Ribonuclease P protein component 2 from Sulfurisphaera tokodaii presents a mixed chemical problem. The site consists largely of strands whose nonpolar side chains lie among acidic and basic residues, bordered by polar loops. A binder must cover the nonpolar surface while providing partners for the polar groups it shields from water. The binder here is a nanobody, numbered sequentially along its chain. All structures and effects described come from computational prediction, not measurement.

Target sequence: MVIFSYRTRIIYIKKIKNKRDTRAKRYVIFDIISEDNFEIREIEEAVRNSVKELGGKIWLDLSNPKVIMIYNNRGIISTNRIGYKIIIASLPLIKKIKNKEVLLVPRRTTGSLKRAKRLIGIE

Starting nanobody: EVQLVESGGGLVQPGGSLTLSCAASGFTISTFSMAWYRQAPGKKRELVAGITTGGFTAYMDSVKGRFTISRDNAKNSVYLQMNSLRAEDTAVYYCAAIGTGPTPTIYWGQGTLVTVSS

The predicted pose of the binder on its target:
Amino acid sequence: MVIFSYRTRIIYIKKIKNKRDTRAKRYVIFDIISEDNFEIREIEEAVRNSVKELGGKIWLDLSNPKVIMIYNNRGIISTNRIGYKIIIASLPLIKKIKNKEVLLVPRRTTGSLKRAKRLIGIE
Amino acid sequence: EVQLVESGGGLVQPGGSLTLSCAASGFTISTFSMAWYRQAPGKKRELVAGITTGGFTAYMDSVKGRFTISRDNAKNSVYLQMNSLRAEDTAVYYCAAIGTGPTPTIYWGQGTLVTVSS
Repeated sequence: MVIFSYRTRIIYIKKIKNKRDTRAKRYVIFDIISEDNFEIREIEEAVRNSVKELGGKIWLDLSNPKVIMIYNNRGIISTNRIGYKIIIASLPLIKKIKNKEVLLVPRRTTGSLKRAKRLIGIE
Repeated sequence: EVQLVESGGGLVQPGGSLTLSCAASGFTISTFSMAWYRQAPGKKRELVAGITTGGFTAYMDSVKGRFTISRDNAKNSVYLQMNSLRAEDTAVYYCAAIGTGPTPTIYWGQGTLVTVSS
């Protein structure tokens, strides 16, 4: 688990002045454990809310997570080099979506969308 | 025939421990995420813990730190170690296998009863 500390926050804020770090794509692959199914928009809203709860609006804006794909109870979140760690920390905090129980389990990160799709079983 | 068979339930005092087992037959669990659910009398079935195909675990807040889920793909089995049991853990515990197909399929066991009482 990636631990987000006060010192880590200060370091990341200083790096905001370098726009390259927010444009460097990262993909977080995660598993979904639930007896229920969820739409991409529902999962994305839950992730964005969890990031905001954990790191505030600043970290939500920096990480700007988008759920771009769900397949076979696996998903891909698009984020960036600065934001992927808070995404990883935020996923396990989500316990319900639409009042239905869920566990979201981060599995791996990659800079390659092609590899991310392969890891969830698409390509 | 696809089956999940839970075992290991019983009567236990508060603070005690139990290990639940779930044996799968008719399919191989290695490509399934596995989960434990429970249902207390008069309540909806609720998720307890899950373990991915890669062995990553996750827990609902009510059991985190007290329960441990594990899998043994060679024995085609999944386990739930329950420690520091409380009265509110009393429930029928169900093993579930969550498939990976285009339309996810979930297989359910028939359950094993855990009673936590003085």

In the starting model, binder S33 and I98 rest on target I33, binder T52 on target D31 and V105, and binder L47, A58 and M60 on target L103. Binder Y37, R45, I106 and W108 surround target E35, with R45 forming a salt bridge. This design is the first lead, and each trial modifies the current lead.

## Trial 1: CDR3

With I98->N/G101->V/P102->Q, computed binding goes down sharply. In the current lead, binder I98 covers target I33, while binder G101 and P102 graze target N72. The variant cannot be placed reliably, so its contacts are unknown. Exchanging a hydrocarbon for an amide beside target I33 is one possible cost.

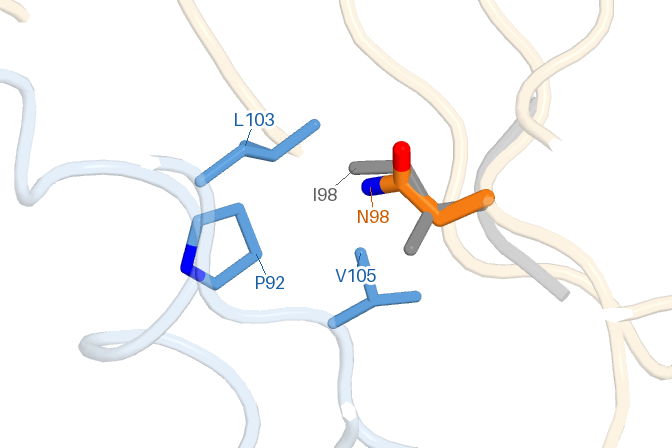
I98->N near target P92, L103 and V105, with the old binder overlaid on the new pose, the old side chain gray, the new one orange and target residues blue. Throughout, dashed lines are the polar contacts of just the one model drawn; some don't hold up in repeat predictions, and the text doesn't count them.

## Trial 2: CDR2 and CDR3

The predicted effect of G50->M/F56->M/P104->N is strongly negative. Binder G50 originally lies just within reach of target I33 and L103, binder F56 brushes target V105 to R107, and binder P104 has no consistent partner. No dependable pose emerges. Methionine may need more room than the glycine site offers.

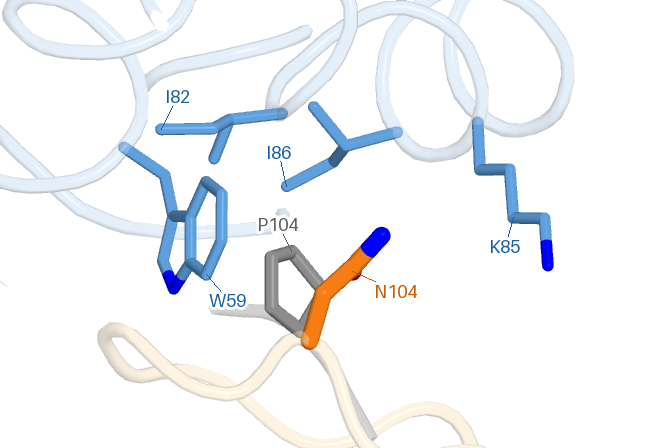
P104->N, overlaid in the new pose, with target W59, I82, K85 and I86.

## Trial 3: All three CDRs

S33->L/F56->G/I106->T gives a much poorer predicted binder. The changes enlarge the side chain against target I33, remove the ring near target V105 and shorten the residue against target E35. The new placement is uncertain, and any of these disturbances could be responsible.

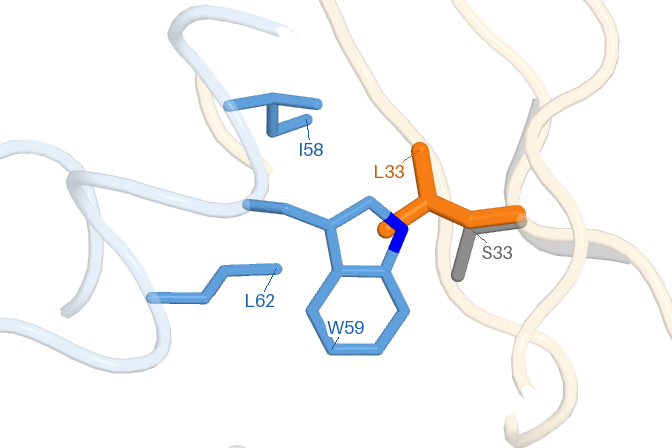
S33->L, overlaid in the new pose, with target I58, W59 and L62.

## Trial 4: CDR2 and CDR3

I51->V/F56->Q/T100->N is computed to be highly unfavorable. The original residues make only glancing contact, with target I33, V105 to R107, and N72, respectively. The variant has no reliable pose, and such light contacts do not explain so large a loss.

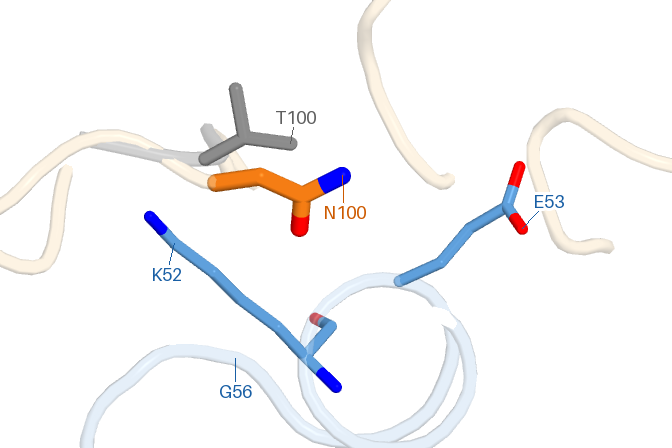
T100->N, overlaid in the new pose, with target K52, E53 and G56.

## Trial 5: Larger side chains

The I51->Y/T100->H/G101->L variant is predicted to bind far more weakly. Binder I51 previously skims target I33, and binder T100 and G101 skim target N72. Added bulk could alter the loops' shapes, but the complex is too uncertain to show this.

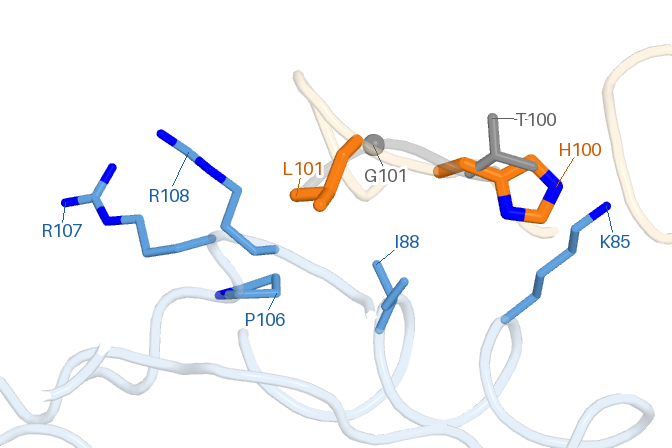
G101->L and T100->H, overlaid in the new pose, with target K85, I88 and P106 to R108.

## Trial 6: Positions 56 and 98

F56->R/I98->F sends computed binding steeply down. Binder R56 now lies against target V105, and binder F98 retains contact with target I33 while reaching S34. Binder T53 switches its hydrogen bond from target R74 to R107, and binder K64 approaches target K95. That rearrangement, which brings positive charges together, may outweigh the added packing.

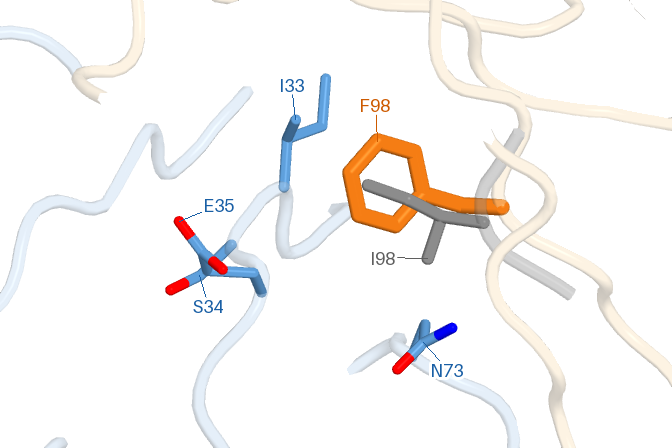
I98->F with target I33, S34, E35 and N73.

## Trial 7: All three CDRs

For S33->L/T57->A/I106->T, the predicted effect is large and negative. Binder S33 and I106 originally meet target I33 and E35, respectively, while binder T57 has no stable contact. The variant's position is unresolved. Because trial 3 also contains S33->L/I106->T, suspicion falls on that pair, without separating its members.

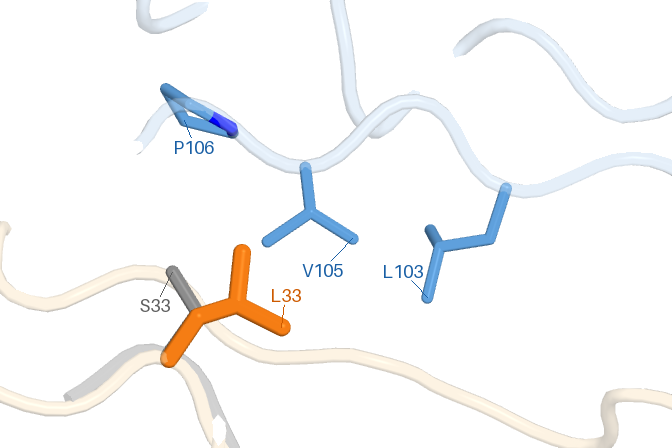
S33->L, overlaid in the new pose, with target L103, V105 and P106.

## Trial 8: CDR2 and CDR3

G50->Y/I98->H/G101->S yields a far poorer predicted binder. A large ring replaces the glycine near target I33 and L103, a polar ring replaces the isoleucine on target I33, and serine replaces the glycine near target N72. Without a trustworthy pose, crowding at binder position 50 remains an inference, though it also fits trial 2.

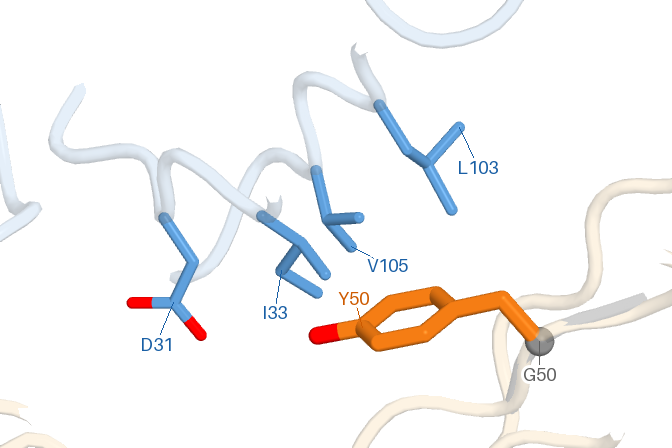
G50->Y, overlaid in the new pose, with target D31, I33, L103 and V105.

## Trial 9: Charges in CDR3

With P102->E/I106->K, computed binding goes up. Where binder I106 simply rests on target E35, lysine hydrogen-bonds to that residue's backbone and to target N37. Binder E102, like the proline before it, only grazes target Y71 and N72. A long, flexible donor plausibly suits the polar loop around target E35, although the two changes are not tested separately. Both pass into the current lead.

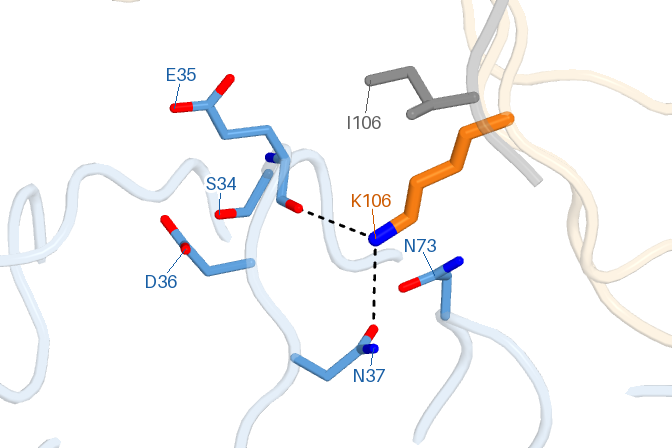
I106->K with target S34, E35, D36, N37 and N73.

## Trial 10: CDR3

I98->Q/T100->R/E102->W is computed to be strongly unfavorable. Binder Q98 trades packing on target I33 and S34 for hydrogen bonds to the backbone of target I32 and S34. Binder T100 hydrogen-bonds to target R74 in the current lead, whereas arginine sets a like charge beside it. Binder W102 finds no steady partner.

Binder K106 also exchanges its bonds to target E35 and N37 for one to the S34 backbone, and binder G99 loses its bond to target N73. Repulsion and lost nonpolar cover probably cost more than the new bonds return.

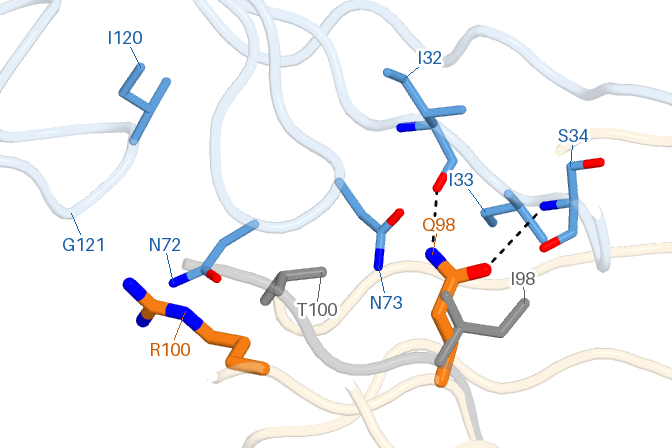
I98->Q and T100->R with target I32, I33, S34, N72 and N73.

## Trial 11: All three CDRs

The S33->N/F56->R/I98->F variant is predicted to bind slightly more tightly. Binder N33 stays against target I33 and adds a hydrogen bond to target D31. Binder R56 bonds to the backbone of target P106, and binder F98 spreads across target I33, S34 and E35. Elsewhere, binder D61 meets target K95, while binder K106 loses its bond to target N37.

All three changes are carried forward. Two of them fare badly in trial 6, so their effect appears to depend on binder N33, on the changes inherited from trial 9, or on both.

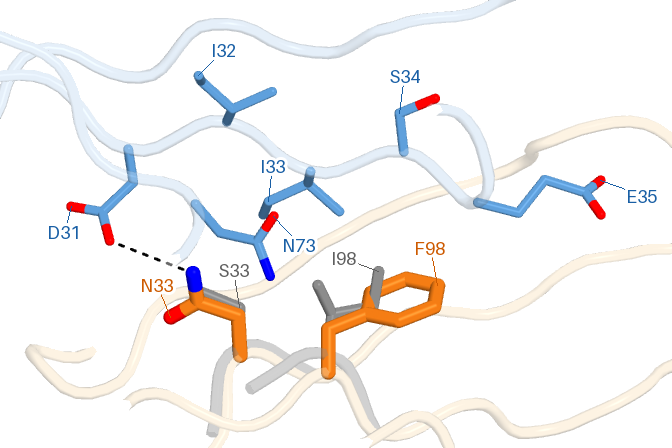
I98->F and S33->N with target D31 to E35 and N73.

## Trial 12: CDR2 and CDR3

A58->N/G99->S/T100->V makes a better predicted binder. Binder A58 touches only target L103; asparagine keeps that contact, reaches target P92, and hydrogen-bonds to target K95 and the backbones of P92 and L104. Binder S99 replaces a faint contact with hydrogen bonds to target N72 and N73, and binder G101 gains a backbone-to-backbone bond with target N72. Binder V100 leans on target R74, as threonine does.

Either new polar network could account for the gain. The current lead takes all three changes.

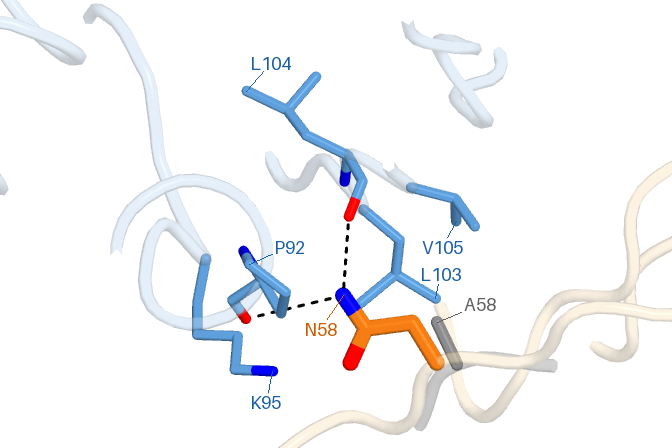
A58->N with target P92, K95, L103, L104 and V105.

## Trial 13: CDR1 and CDR3

Computed binding goes far down with A35->Y/E102->V. Binder A35 lightly touches target I33 in the current lead, and binder E102 skirts target Y71 and N72. No credible placement results. Tyrosine may be too large for the alanine site, though removing the charge could also matter.

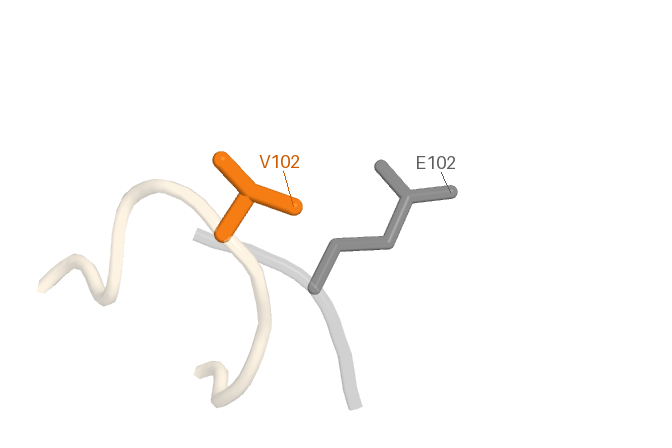
E102->V, overlaid in the new pose, with no target residue near enough to draw.

## Trial 14: All three CDRs

N33->Y/F98->I/V100->T has a strongly negative predicted effect. It replaces the amide bonded to target D31, the ring over target I33 to E35 and the valine on target R74, leaving the pose undetermined. Binder I98 and T100 both occur in earlier leads, which makes the bulky tyrosine the likeliest cause, albeit unproven.

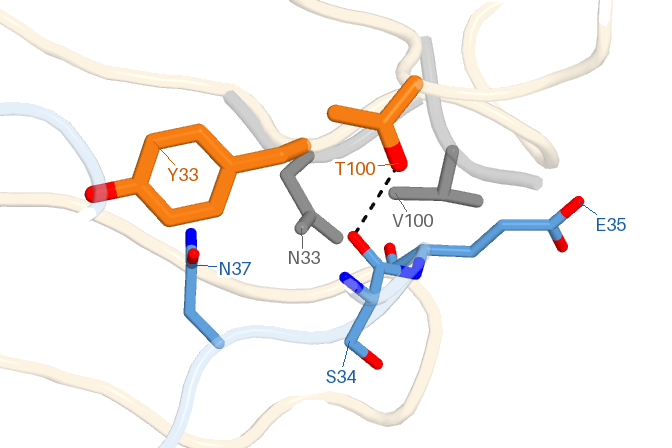
V100->T and N33->Y, overlaid in the new pose, with target S34, E35 and N37.

## Trial 15: Positions 98 and 101

After F98->T/G101->Y, the nanobody is predicted to bind much more weakly. Its new contacts cannot be assigned. Threonine offers far less surface than phenylalanine for covering target I33 to E35, and tyrosine might disturb the backbone bond between binder G101 and target N72.

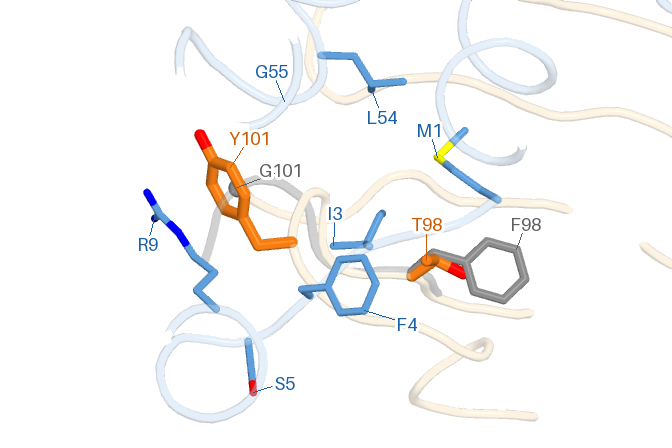
G101->Y and F98->T, overlaid in the new pose, with target residues including M1, I3, F4 and L54.

## Trial 16: CDR2 and CDR3

T52->K/Y59->V/E102->S is computed to be very unfavorable. In the current lead, binder T52 sits against target D31 and V105, the backbone of binder Y59 bonds to target K95, and binder E102 is peripheral. Lysine might seem a natural partner for target D31, but no reliable pose supports that pairing, and its length may be hard to accommodate.

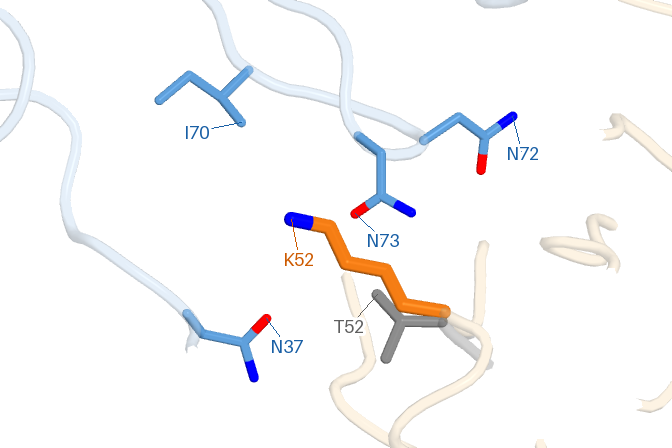
T52->K, overlaid in the new pose, with target N37, I70, N72 and N73.

## Trial 17: CDR3

F98->I/G101->L/E102->K produces a much poorer predicted binder. The changes remove the ring on target I33, enlarge the glycine bonded to target N72 and reverse a peripheral charge. The resulting geometry is uncertain. Loss of binder F98 is shared with trials 14 and 15, suggesting that the ring matters in this background.

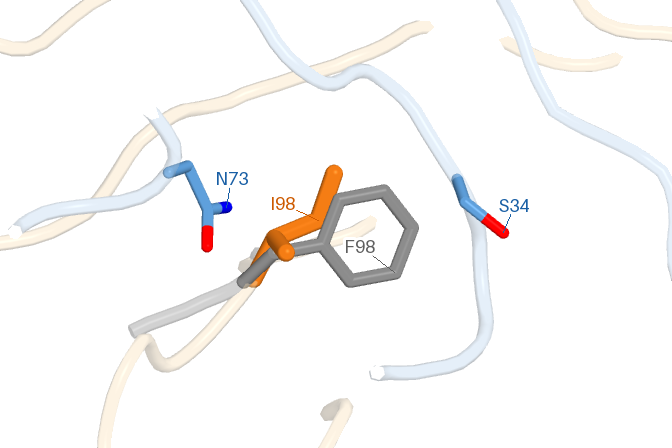
F98->I, overlaid in the new pose, with target S34 and N73.

## Trial 18: Positions 100 and 101

V100->Q/G101->H leaves computed binding essentially unchanged. Binder Q100 still lies along target R74 and adds hydrogen bonds to it and to target D31, while binder H101 keeps a backbone bond to target N72. Binder R56 gains contact with target R107. However, binder N33 loses its bond to target D31, binder T53 its bond to target R74, and binder S99 its backbone bond to target N72.

The gains and losses appear to cancel, and the current lead is retained. Glycine is evidently not essential at binder position 101.

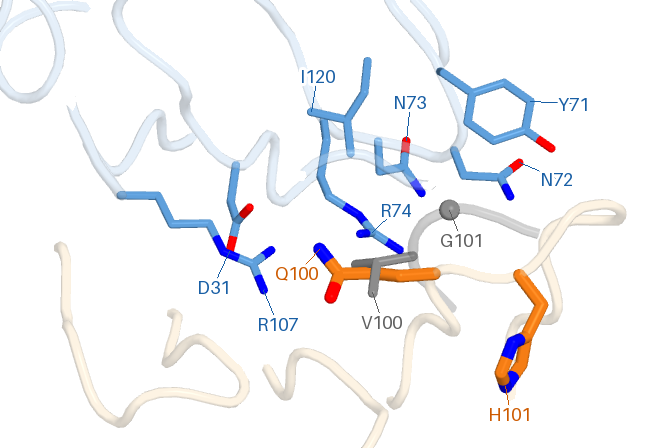
V100->Q and G101->H with target residues including D31, N72, R74 and R107.

## Trial 19: Positions 56 and 58

The predicted effect of R56->I/N58->A is roughly neutral. Binder I56 maintains contact with target V105 but lacks the bond to target P106. Binder A58 keeps only the contact with target L103, and binder T53 gains a bond to target R107. The asparagine's network may therefore contribute less than its appearance suggests, or the isoleucine and the new bond may compensate. Neither change is kept.

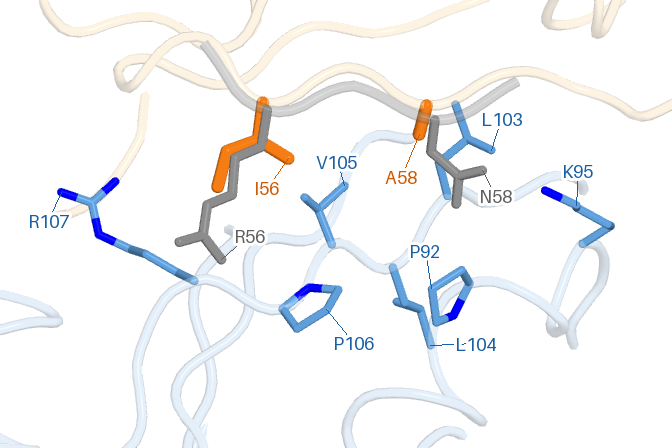
N58->A and R56->I with target P92, K95 and L103 to R107.

## The resulting design

The best design is that of trial 12, a far better predicted binder than the start, with a confidently modelled interface. It carries S33->N/F56->R/A58->N/I98->F/G99->S/T100->V/P102->E/I106->K.

Final sequence: EVQLVESGGGLVQPGGSLTLSCAASGFTISTFNMAWYRQAPGKKRELVAGITTGGRTNYMDSVKGRFTISRDNAKNSVYLQMNSLRAEDTAVYYCAAFSVGETPTKYWGQGTLVTVSS

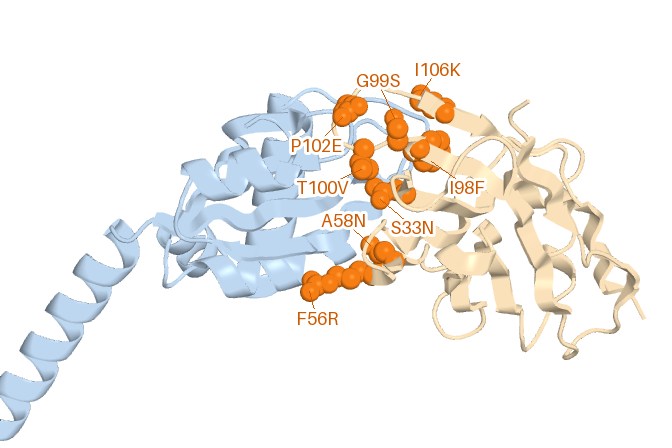
The whole final complex, with the target pale blue, the binder pale orange and side chains that differ from the start as orange spheres.

## What the predictions favor

The predictions favor nonpolar cover over the target's strands, surrounded by hydrogen bonds, often to its backbone. The framework supplies a base that no trial alters: binder Y37, R45 and W108 around target E35, and binder L47 and M60 over target L103.

Target I33 is best served by a hydrophobic residue at binder position 98, phenylalanine in the final context, beside a compact residue at binder position 33, where asparagine also reaches target D31. The favored combinations include lysine at binder position 106 for the backbone of target E35, serine at binder position 99 for target N72 and N73, and an uncharged residue at binder position 100 against target R74. Binder positions 56 and 58 allow some latitude, with either arginine and asparagine or isoleucine and alanine covering target V105 and L103.

The predictions disfavor combinations that place bulk at binder positions 33, 35 or 50, a polar residue at binder position 98, or a positive charge beside target R74. Every trial combines changes, so these preferences remain inferences, and additional hydrogen bonds alone do not ensure tighter predicted binding.